# An antibody Fv against an Acinetobacter FAD binding domain

The binder covered a surface made of one prominent helix, the edges of neighbouring helices and several flanking loops. The main helix was rich in charged side chains, and the loops beside it were largely polar. The target was an FAD binding domain-containing protein from Acinetobacter bohemicus, and the sequence used may represent a single domain.

Target: MKNNVLVVGAGPTGLVLALWLSKQGIPVRIIDKNTESSQSSRALSIHPRTLELYQQMDLAEEVIQTGYPNVQLNLWALGKKRGVLKLIEQGKTLTPYPFMLIYPQDQHERLLMRHLEKFGVHVERSSELLSFTHHAEHICAEIRTLQGVEHYSVRFLAACDGGKSPIRHLLRLKFSGG

Starting Fv: VH: QVQLQQSGAELVKPGASVKLSCKASGYIFTNYTMYWVKQRPGQGLEWIGEIRTYDGDTNFNEKFKSKATLTVDKSSSTAYMQLSSLTSEDSAVYYCTRGATFDYWGQGTLVTVSA VL: DIQMTQSPASLSVSVGETVTITCRASENVFSYLAWYQQKQGKSPQLLVYAADKLADGVPSRFSGSGSGTQYSLKINSLQSEDFGSYYCQHSFGLTDTFGGGTKLEIK

Predicted starting complex, target first:
Amino acid sequence: MKNNVLVVGAGPTGLVLALWLSKQGIPVRIIDKNTESSQSSRALSIHPRTLELYQQMDLAEEVIQTGYPNVQLNLWALGKKRGVLKLIEQGKTLTPYPFMLIYPQDQHERLLMRHLEKFGVHVERSSELLSFTHHAEHICAEIRTLQGVEHYSVRFLAACDGGKSPIRHLLRLKFSGG
Amino acid sequence: QVQLQQSGAELVKPGASVKLSCKASGYIFTNYTMYWVKQRPGQGLEWIGEIRTYDGDTNFNEKFKSKATLTVDKSSSTAYMQLSSLTSEDSAVYYCTRGATFDYWGQGTLVTVSA
Amino acid sequence: DIQMTQSPASLSVSVGETVTITCRASENVFSYLAWYQQKQGKSPQLLVYAADKLADGVPSRFSGSGSGTQYSLKINSLQSEDFGSYYCQHSFGLTDTFGGGTKLEIK
Repeated sequence: MKNNVLVVGAGPTGLVLALWLSKQGIPVRIIDKNTESSQSSRALSIHPRTLELYQQMDLAEEVIQTGYPNVQLNLWALGKKRGVLKLIEQGKTLTPYPFMLIYPQDQHERLLMRHLEKFGVHVERSSELLSFTHHAEHICAEIRTLQGVEHYSVRFLAACDGGKSPIRHLLRLKFSGG
Repeated sequence: QVQLQQSGAELVKPGASVKLSCKASGYIFTNYTMYWVKQRPGQGLEWIGEIRTYDGDTNFNEKFKSKATLTVDKSSSTAYMQLSSLTSEDSAVYYCTRGATFDYWGQGTLVTVSA
Repeated sequence: DIQMTQSPASLSVSVGETVTITCRASENVFSYLAWYQQKQGKSPQLLVYAADKLADGVPSRFSGSGSGTQYSLKINSLQSEDFGSYYCQHSFGLTDTFGGGTKLEIK
């Protein structure tokens, strides 16, 4: 049996996991129950450790070039700038990426999806995990799609339905598998 | 069976606009980005741009940013490309192709710009 | 922008021979490289994606390889239906660039 993975949730955590697995040659399917992408204007703060993971995935240079390095932290009180904290000096000797990277969430999801699609994996929108059943060697997942209810056999299932620090969640994801 | 059926050949005058269509069938349209590719007679392939079919988000080759406009109609599973301010350099076959791996291609639409 | 240099531009070979077409990128494209076949008067068709993954329905005599800036398409035991043009394409980042193409003629 192949070590295929079903990723549930196509936020940044799910997208990074799906891409990482695809780059390792592991068959991946990724579903999301939402009918549309998030139109969130929210920005992600991408930690140096996440950029190190992106380096392993060959994404770091592109992500940095298309994001906004925040090498300083402006301190505000009463509507006035009160100080500057230089984050780069604190982390320079510990990582090649001693800065936080600001990245609009919708744009970051677009970048991740574009990369994932180049490995032949697409996000299946309007697709909801209804249930799953453990068997000796696999999981049988029940998925509602636009074409009806589908039964899908998978070795591992990853729940990636959001997290406030998506890359930290990736490092701690639990897989359900036989 | 995946199919991308493109609109028929166009003969147009310089300065005009043309709107090409690409009707998809045999798969869930909103699961795949649609790409457009240009091929001038006897020449190679040139990427024009892409449109994410489920929300209409676009990304263009800089060369075509002011030339091409991409849209989709999800209810008819149809992608469109409008080419504006046509010149003889725009005479080409234009393909739509599915997904970032370009795994299925339309049959192409010949656009001829002639005075 | 990443430049793609494809060679040779044309090649004349006999049925049964083995052919290798190469593609070089001006920068690392990290295996985001595909190969397409286009027969005269037809649309291109995907052969290989992600540098070495064979598309569905493509005969096993086709294979892709390479990494970094250097990639190859190999056709073992050439068949008469393999005549046509071949294109590489990088898709790393936000741009897609095709190579100049290789015209494969059957001797």

All structures and outcomes here were computed, and none was confirmed by experiment. Numbering is sequential along each chain and follows no antibody scheme. Binder residues are marked VH or VL, and unmarked residues belong to the target. Each variant was built on and compared with the reference, the best design up to that point, beginning with the starting Fv.

## VL Y32F

This CDR-L1 swap was predicted to diminish binding sharply. The tyrosine had hydrogen bonded to K23 and H115 while lying against both, as well as K118 and F119. Phenylalanine keeps the ring but lacks the hydroxyl, so the polar contacts probably mattered. The variant could not be placed reliably on the target and was dropped.

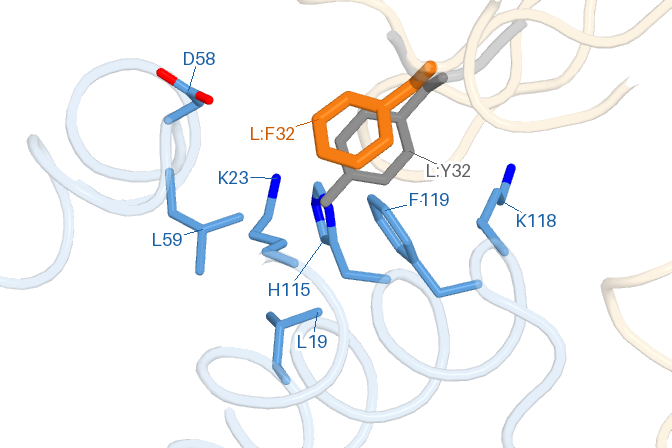
VL Y32F overlaid on the reference pose near K23, H115, K118 and F119, with the old side chain gray, the new one orange and target residues blue. Only one of the repeated predictions is pictured each time, with dashes for its possible hydrogen bonds; the discussion ignores those that don't recur across predictions.

## VH N31L

With leucine at this CDR-H1 position, the Fv was a far poorer predicted binder. The asparagine had rested on H122 and E124 and hydrogen bonded to the backbone of R125. Leucine is similar in size but cannot make that bond, a plausible reason why no dependable complex emerged.

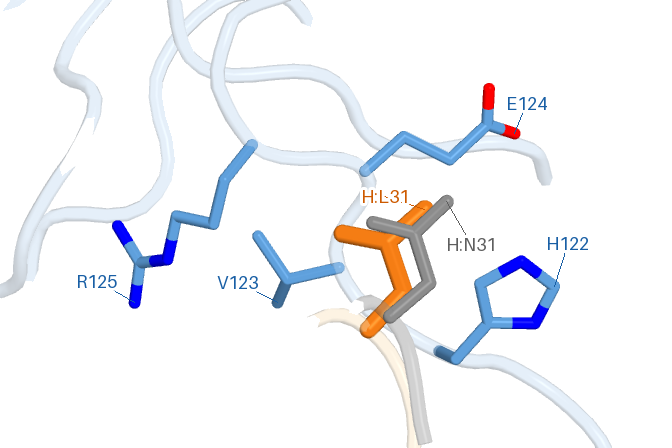
VH N31L superimposed on the reference pose beside H122, E124 and R125.

## VH N31Y and VL G93F

Together these swaps underperformed badly in silico. Tyrosine replaced the small amide that reached the R125 backbone, and phenylalanine replaced a CDR-L3 glycine whose backbone bonded to R114. Both added considerable bulk, but the binding mode was uncertain and neither could be blamed individually.

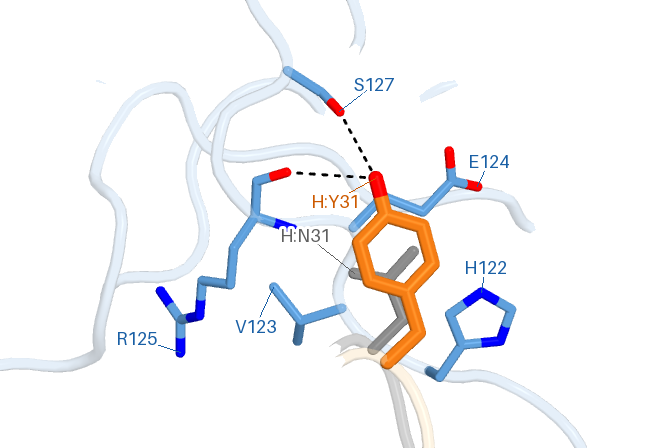
VH N31Y with H122, E124, R125 and S127.

## VH D57E

Lengthening this CDR-H2 acid left predicted binding essentially unchanged. The aspartate had formed a salt bridge with R110, whereas the glutamate only grazed it. Losing the bridge at no evident cost suggested that it contributed little. The reference kept its aspartate.

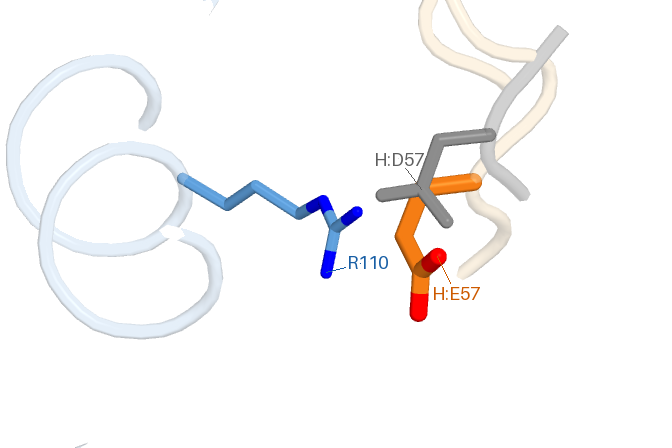
VH D57E next to R110.

## VH N31R

Arginine here was predicted to diminish binding severely. It might in principle have paired with E124, but the model found no convincing arrangement. Alongside the leucine and tyrosine variants, this suggested that the backbone of R125 was best met by a short polar side chain.

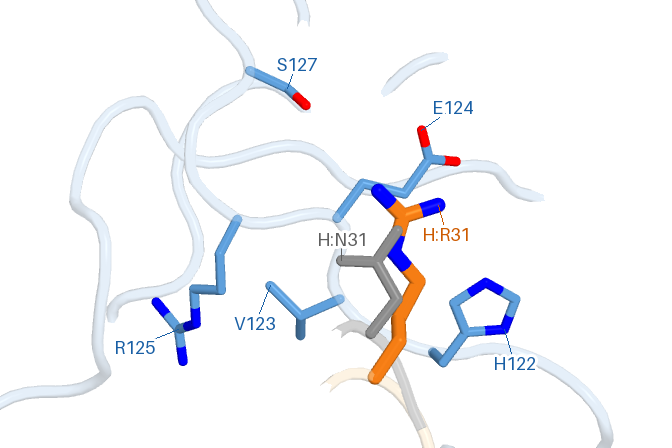
VH N31R near H122, E124 and R125.

## VH I28S and VH T33R

This CDR-H1 pair made a much poorer predicted binder. VH I28 had leaned on Q147, and VH T33 had hydrogen bonded to E117. Serine offers less packing surface, while arginine, though complementary to E117, would bring a long cation close to R110 and R114. Either swap could have contributed, and the unreliable structure did not distinguish them.

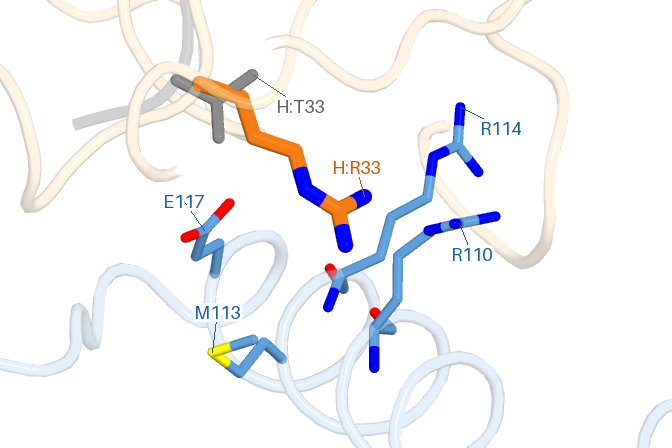
VH T33R laid onto the reference pose among R110, M113, R114 and E117.

## VH T101A and VL G93A

These alanine swaps underperformed by a wide margin in silico. VH T101, in CDR-H3, had sat against K118, and VL G93 had bonded to R114 through its backbone. Alanine would trim the former contact but need not break the latter. No trustworthy complex was obtained, and the cause remained unresolved.

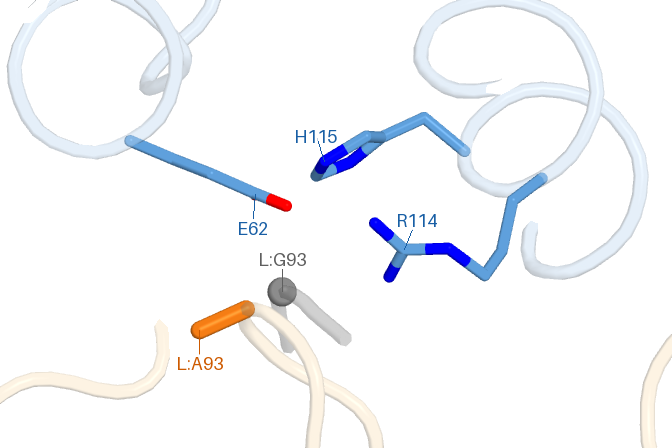
VL G93A with E62, R114 and H115.

## VH A100L

Enlarging this CDR-H3 residue was predicted to diminish binding greatly. The alanine had nestled against E117 and K118 on the main helix. There was probably too little room for a branched hydrophobe beside these charged residues, though the placement was too uncertain to show a clash.

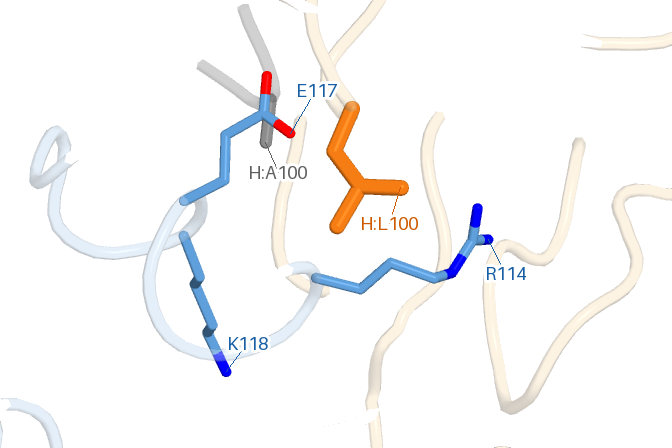
VH A100L facing R114, E117 and K118.

## VH Y32L

The Fv became a far poorer predicted binder with this CDR-H1 swap. The tyrosine had both packed against H122 and hydrogen bonded to it. Leucine has neither a flat ring nor a hydroxyl, and either loss might explain the lack of a well-defined complex.

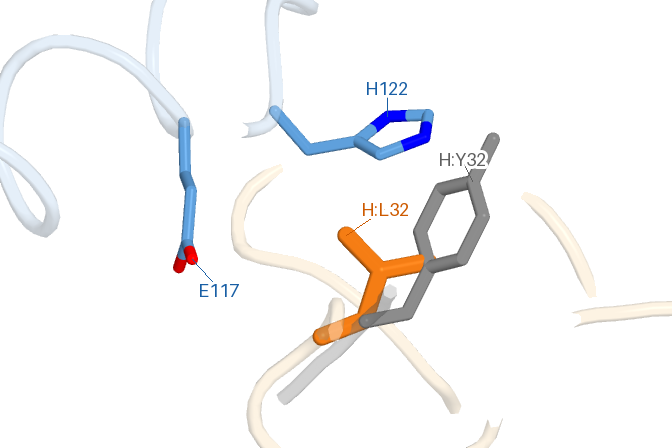
VH Y32L beside E117 and H122.

## VH Y54F

Removing this CDR-H2 hydroxyl was predicted to boost binding. The tyrosine had lain against E36, S37 and R125, with hydrogen bonds to S37 and R125. Phenylalanine gave up the bonds, kept the packing and also reached M113. The site apparently valued the ring more than the hydroxyl, perhaps because burying a polar group can cost as much as its bonds repay. This variant became the reference.

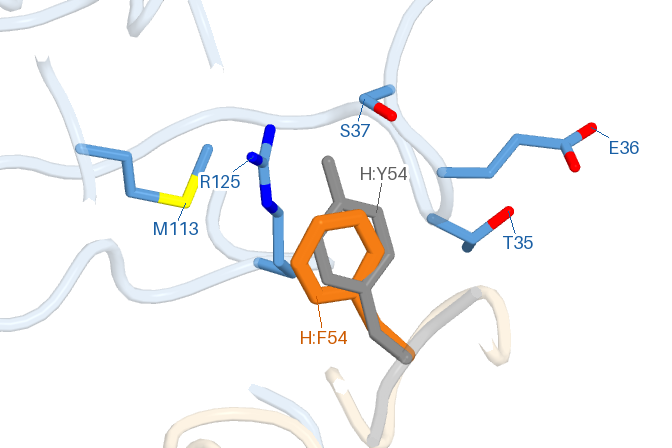
VH Y54F with E36, S37, M113 and R125.

## VL S91K

Lysine at this CDR-L3 position underperformed heavily in silico. The serine had sat against K118, so the swap would put a long, positive side chain beside another. Repulsion or crowding was a likely cause, although the variant gave no firm structure in which to check. It was not kept.

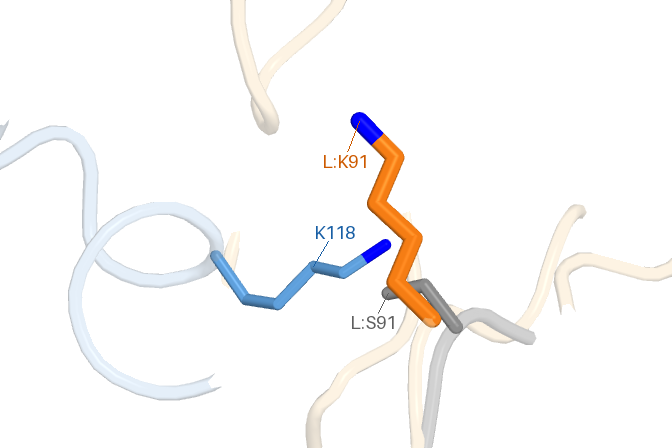
VL S91K overlaid on the reference pose next to K118.

## VH R52Y

This CDR-H2 variant outperformed the reference in silico. The arginine had hydrogen bonded to S37 and touched M113. Tyrosine kept the M113 contact, packed against R110 and hydrogen bonded to R125. A neutral aromatic plausibly suited this arginine-rich patch better than another positive charge did.

The gain came despite lost hydrogen bonds elsewhere: VH D55 to S37, the VH T58 backbone to R110, and the VL G93 backbone to R114. The swap was carried forward with VH Y54F.

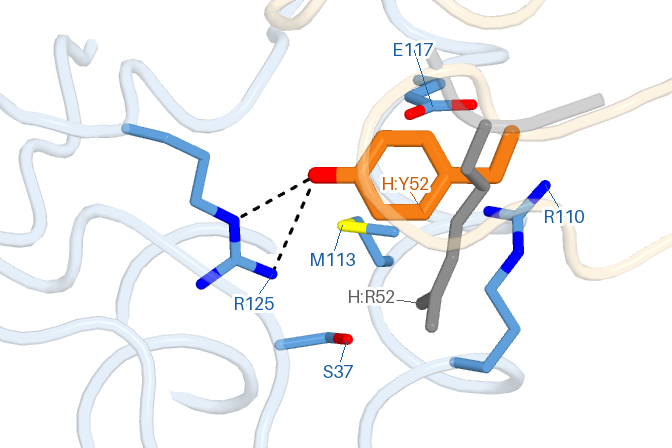
VH R52Y among S37, R110, M113 and R125.

## VH Y35W and VL L94F

The two larger aromatics were predicted to diminish binding drastically. VH Y35 had made no consistent target contact, and VL L94 had only brushed E62, T66 and R114. Those contacts did not explain the result. Extra bulk may have disturbed the Fv itself or its approach to the target, but no credible complex was available to tell. Both swaps were discarded.

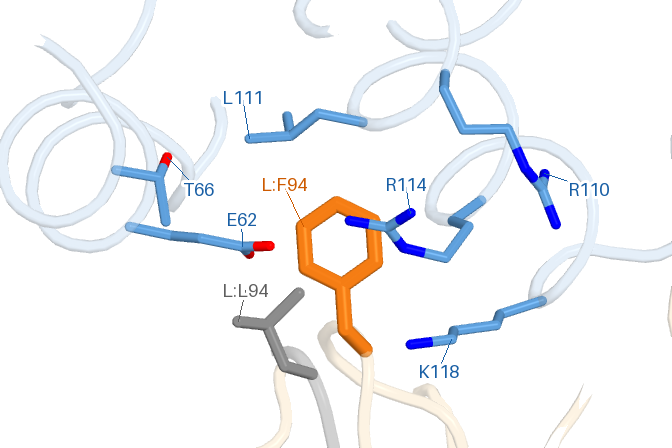
VL L94F superimposed on the reference pose near E62, T66 and R114.

## VH D57S and VL S91G

Shrinking these two residues gave a better predicted binder. VH S57 still packed against R110, without the aspartate's salt bridge. VL G91 only skimmed R114 and K118, whereas the serine had packed against K118 and bonded to it through its backbone.

Elsewhere, the VH A100 backbone gained a hydrogen bond to K118, the VL G93 backbone regained its bond to R114, and VL L94 settled against L111. Smaller side chains may have let the loops seat better, though neither swap was tested alone. Both entered the reference.

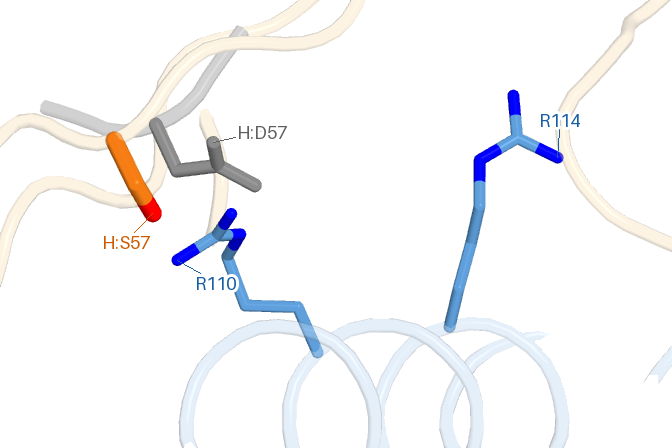
VH D57S with R110 and R114.

## VL G93R

This swap neither boosted nor diminished predicted binding appreciably. Arginine preserved the backbone bond to R114, formed a salt bridge with E61 and lay against E62. VH E50 gained packing with R114, VL Y49 with G120, and the VL L94 backbone bonded to E62. However, VL F92 left H115 and the VL T95 backbone lost its bond to R114.

The gains and losses seemed to cancel, and the reference stayed as it was. Glycine was evidently not essential here, at least in this background.

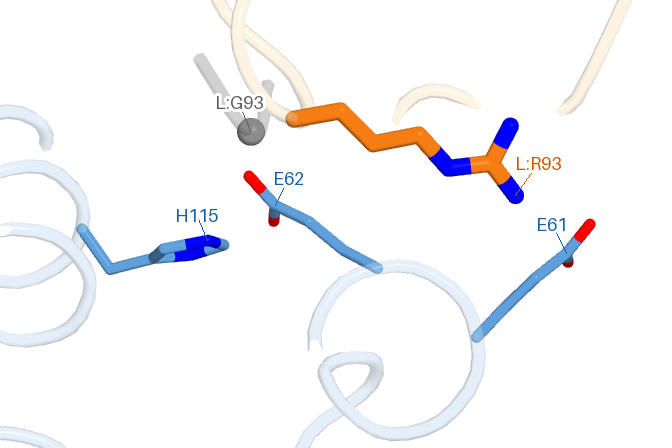
VL G93R near E61, E62 and H115.

## The resulting design

The best design carried VH R52Y, VH Y54F, VH D57S and VL S91G. It was a far better predicted binder than the starting Fv, and its interface was modelled with confidence.

Final Fv: VH: QVQLQQSGAELVKPGASVKLSCKASGYIFTNYTMYWVKQRPGQGLEWIGEIYTFDGSTNFNEKFKSKATLTVDKSSSTAYMQLSSLTSEDSAVYYCTRGATFDYWGQGTLVTVSA VL: DIQMTQSPASLSVSVGETVTITCRASENVFSYLAWYQQKQGKSPQLLVYAADKLADGVPSRFSGSGSGTQYSLKINSLQSEDFGSYYCQHGFGLTDTFGGGTKLEIK

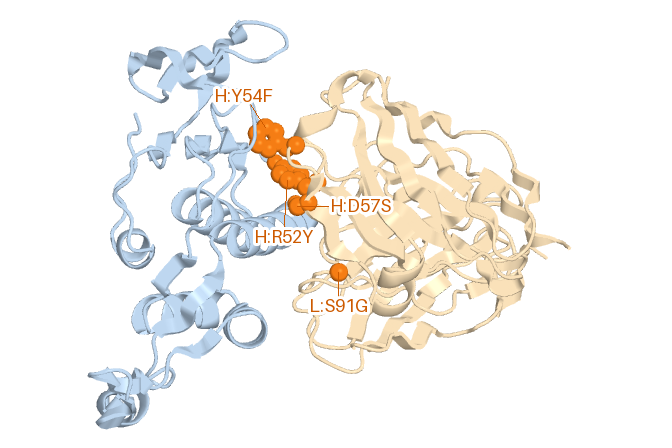
The whole final complex, with the target pale blue, the binder pale orange and side chains that differ from the start shown as orange spheres.

## What this target wants from a binder

The predictions favored aromatics at VH 52 and VH 54, facing M113, R125 and the loop around S37. Tyrosine was preferred to arginine at the first position, and phenylalanine to tyrosine at the second. They also favored keeping tyrosine at VL 32 for K23 and H115, tyrosine at VH 32 for H122, and asparagine at VH 31 for the R125 backbone.

Along the main helix, the preferred model paired VH E50 with R114, VL D96 with R114 and K118, and VH T33 with E117, although none of these binder residues was varied alone. Small residues suited VH 100 and VL 91 near K118, the latter judged partly from a paired swap. An acid at VH 57 appeared dispensable.

The predictions argued against bulk at VH 100, lysine at VL 91, hydrophobic or long side chains at VH 31, leucine at VH 32 and removal of the VL Y32 hydroxyl. An added salt bridge did not by itself guarantee a better predicted binder.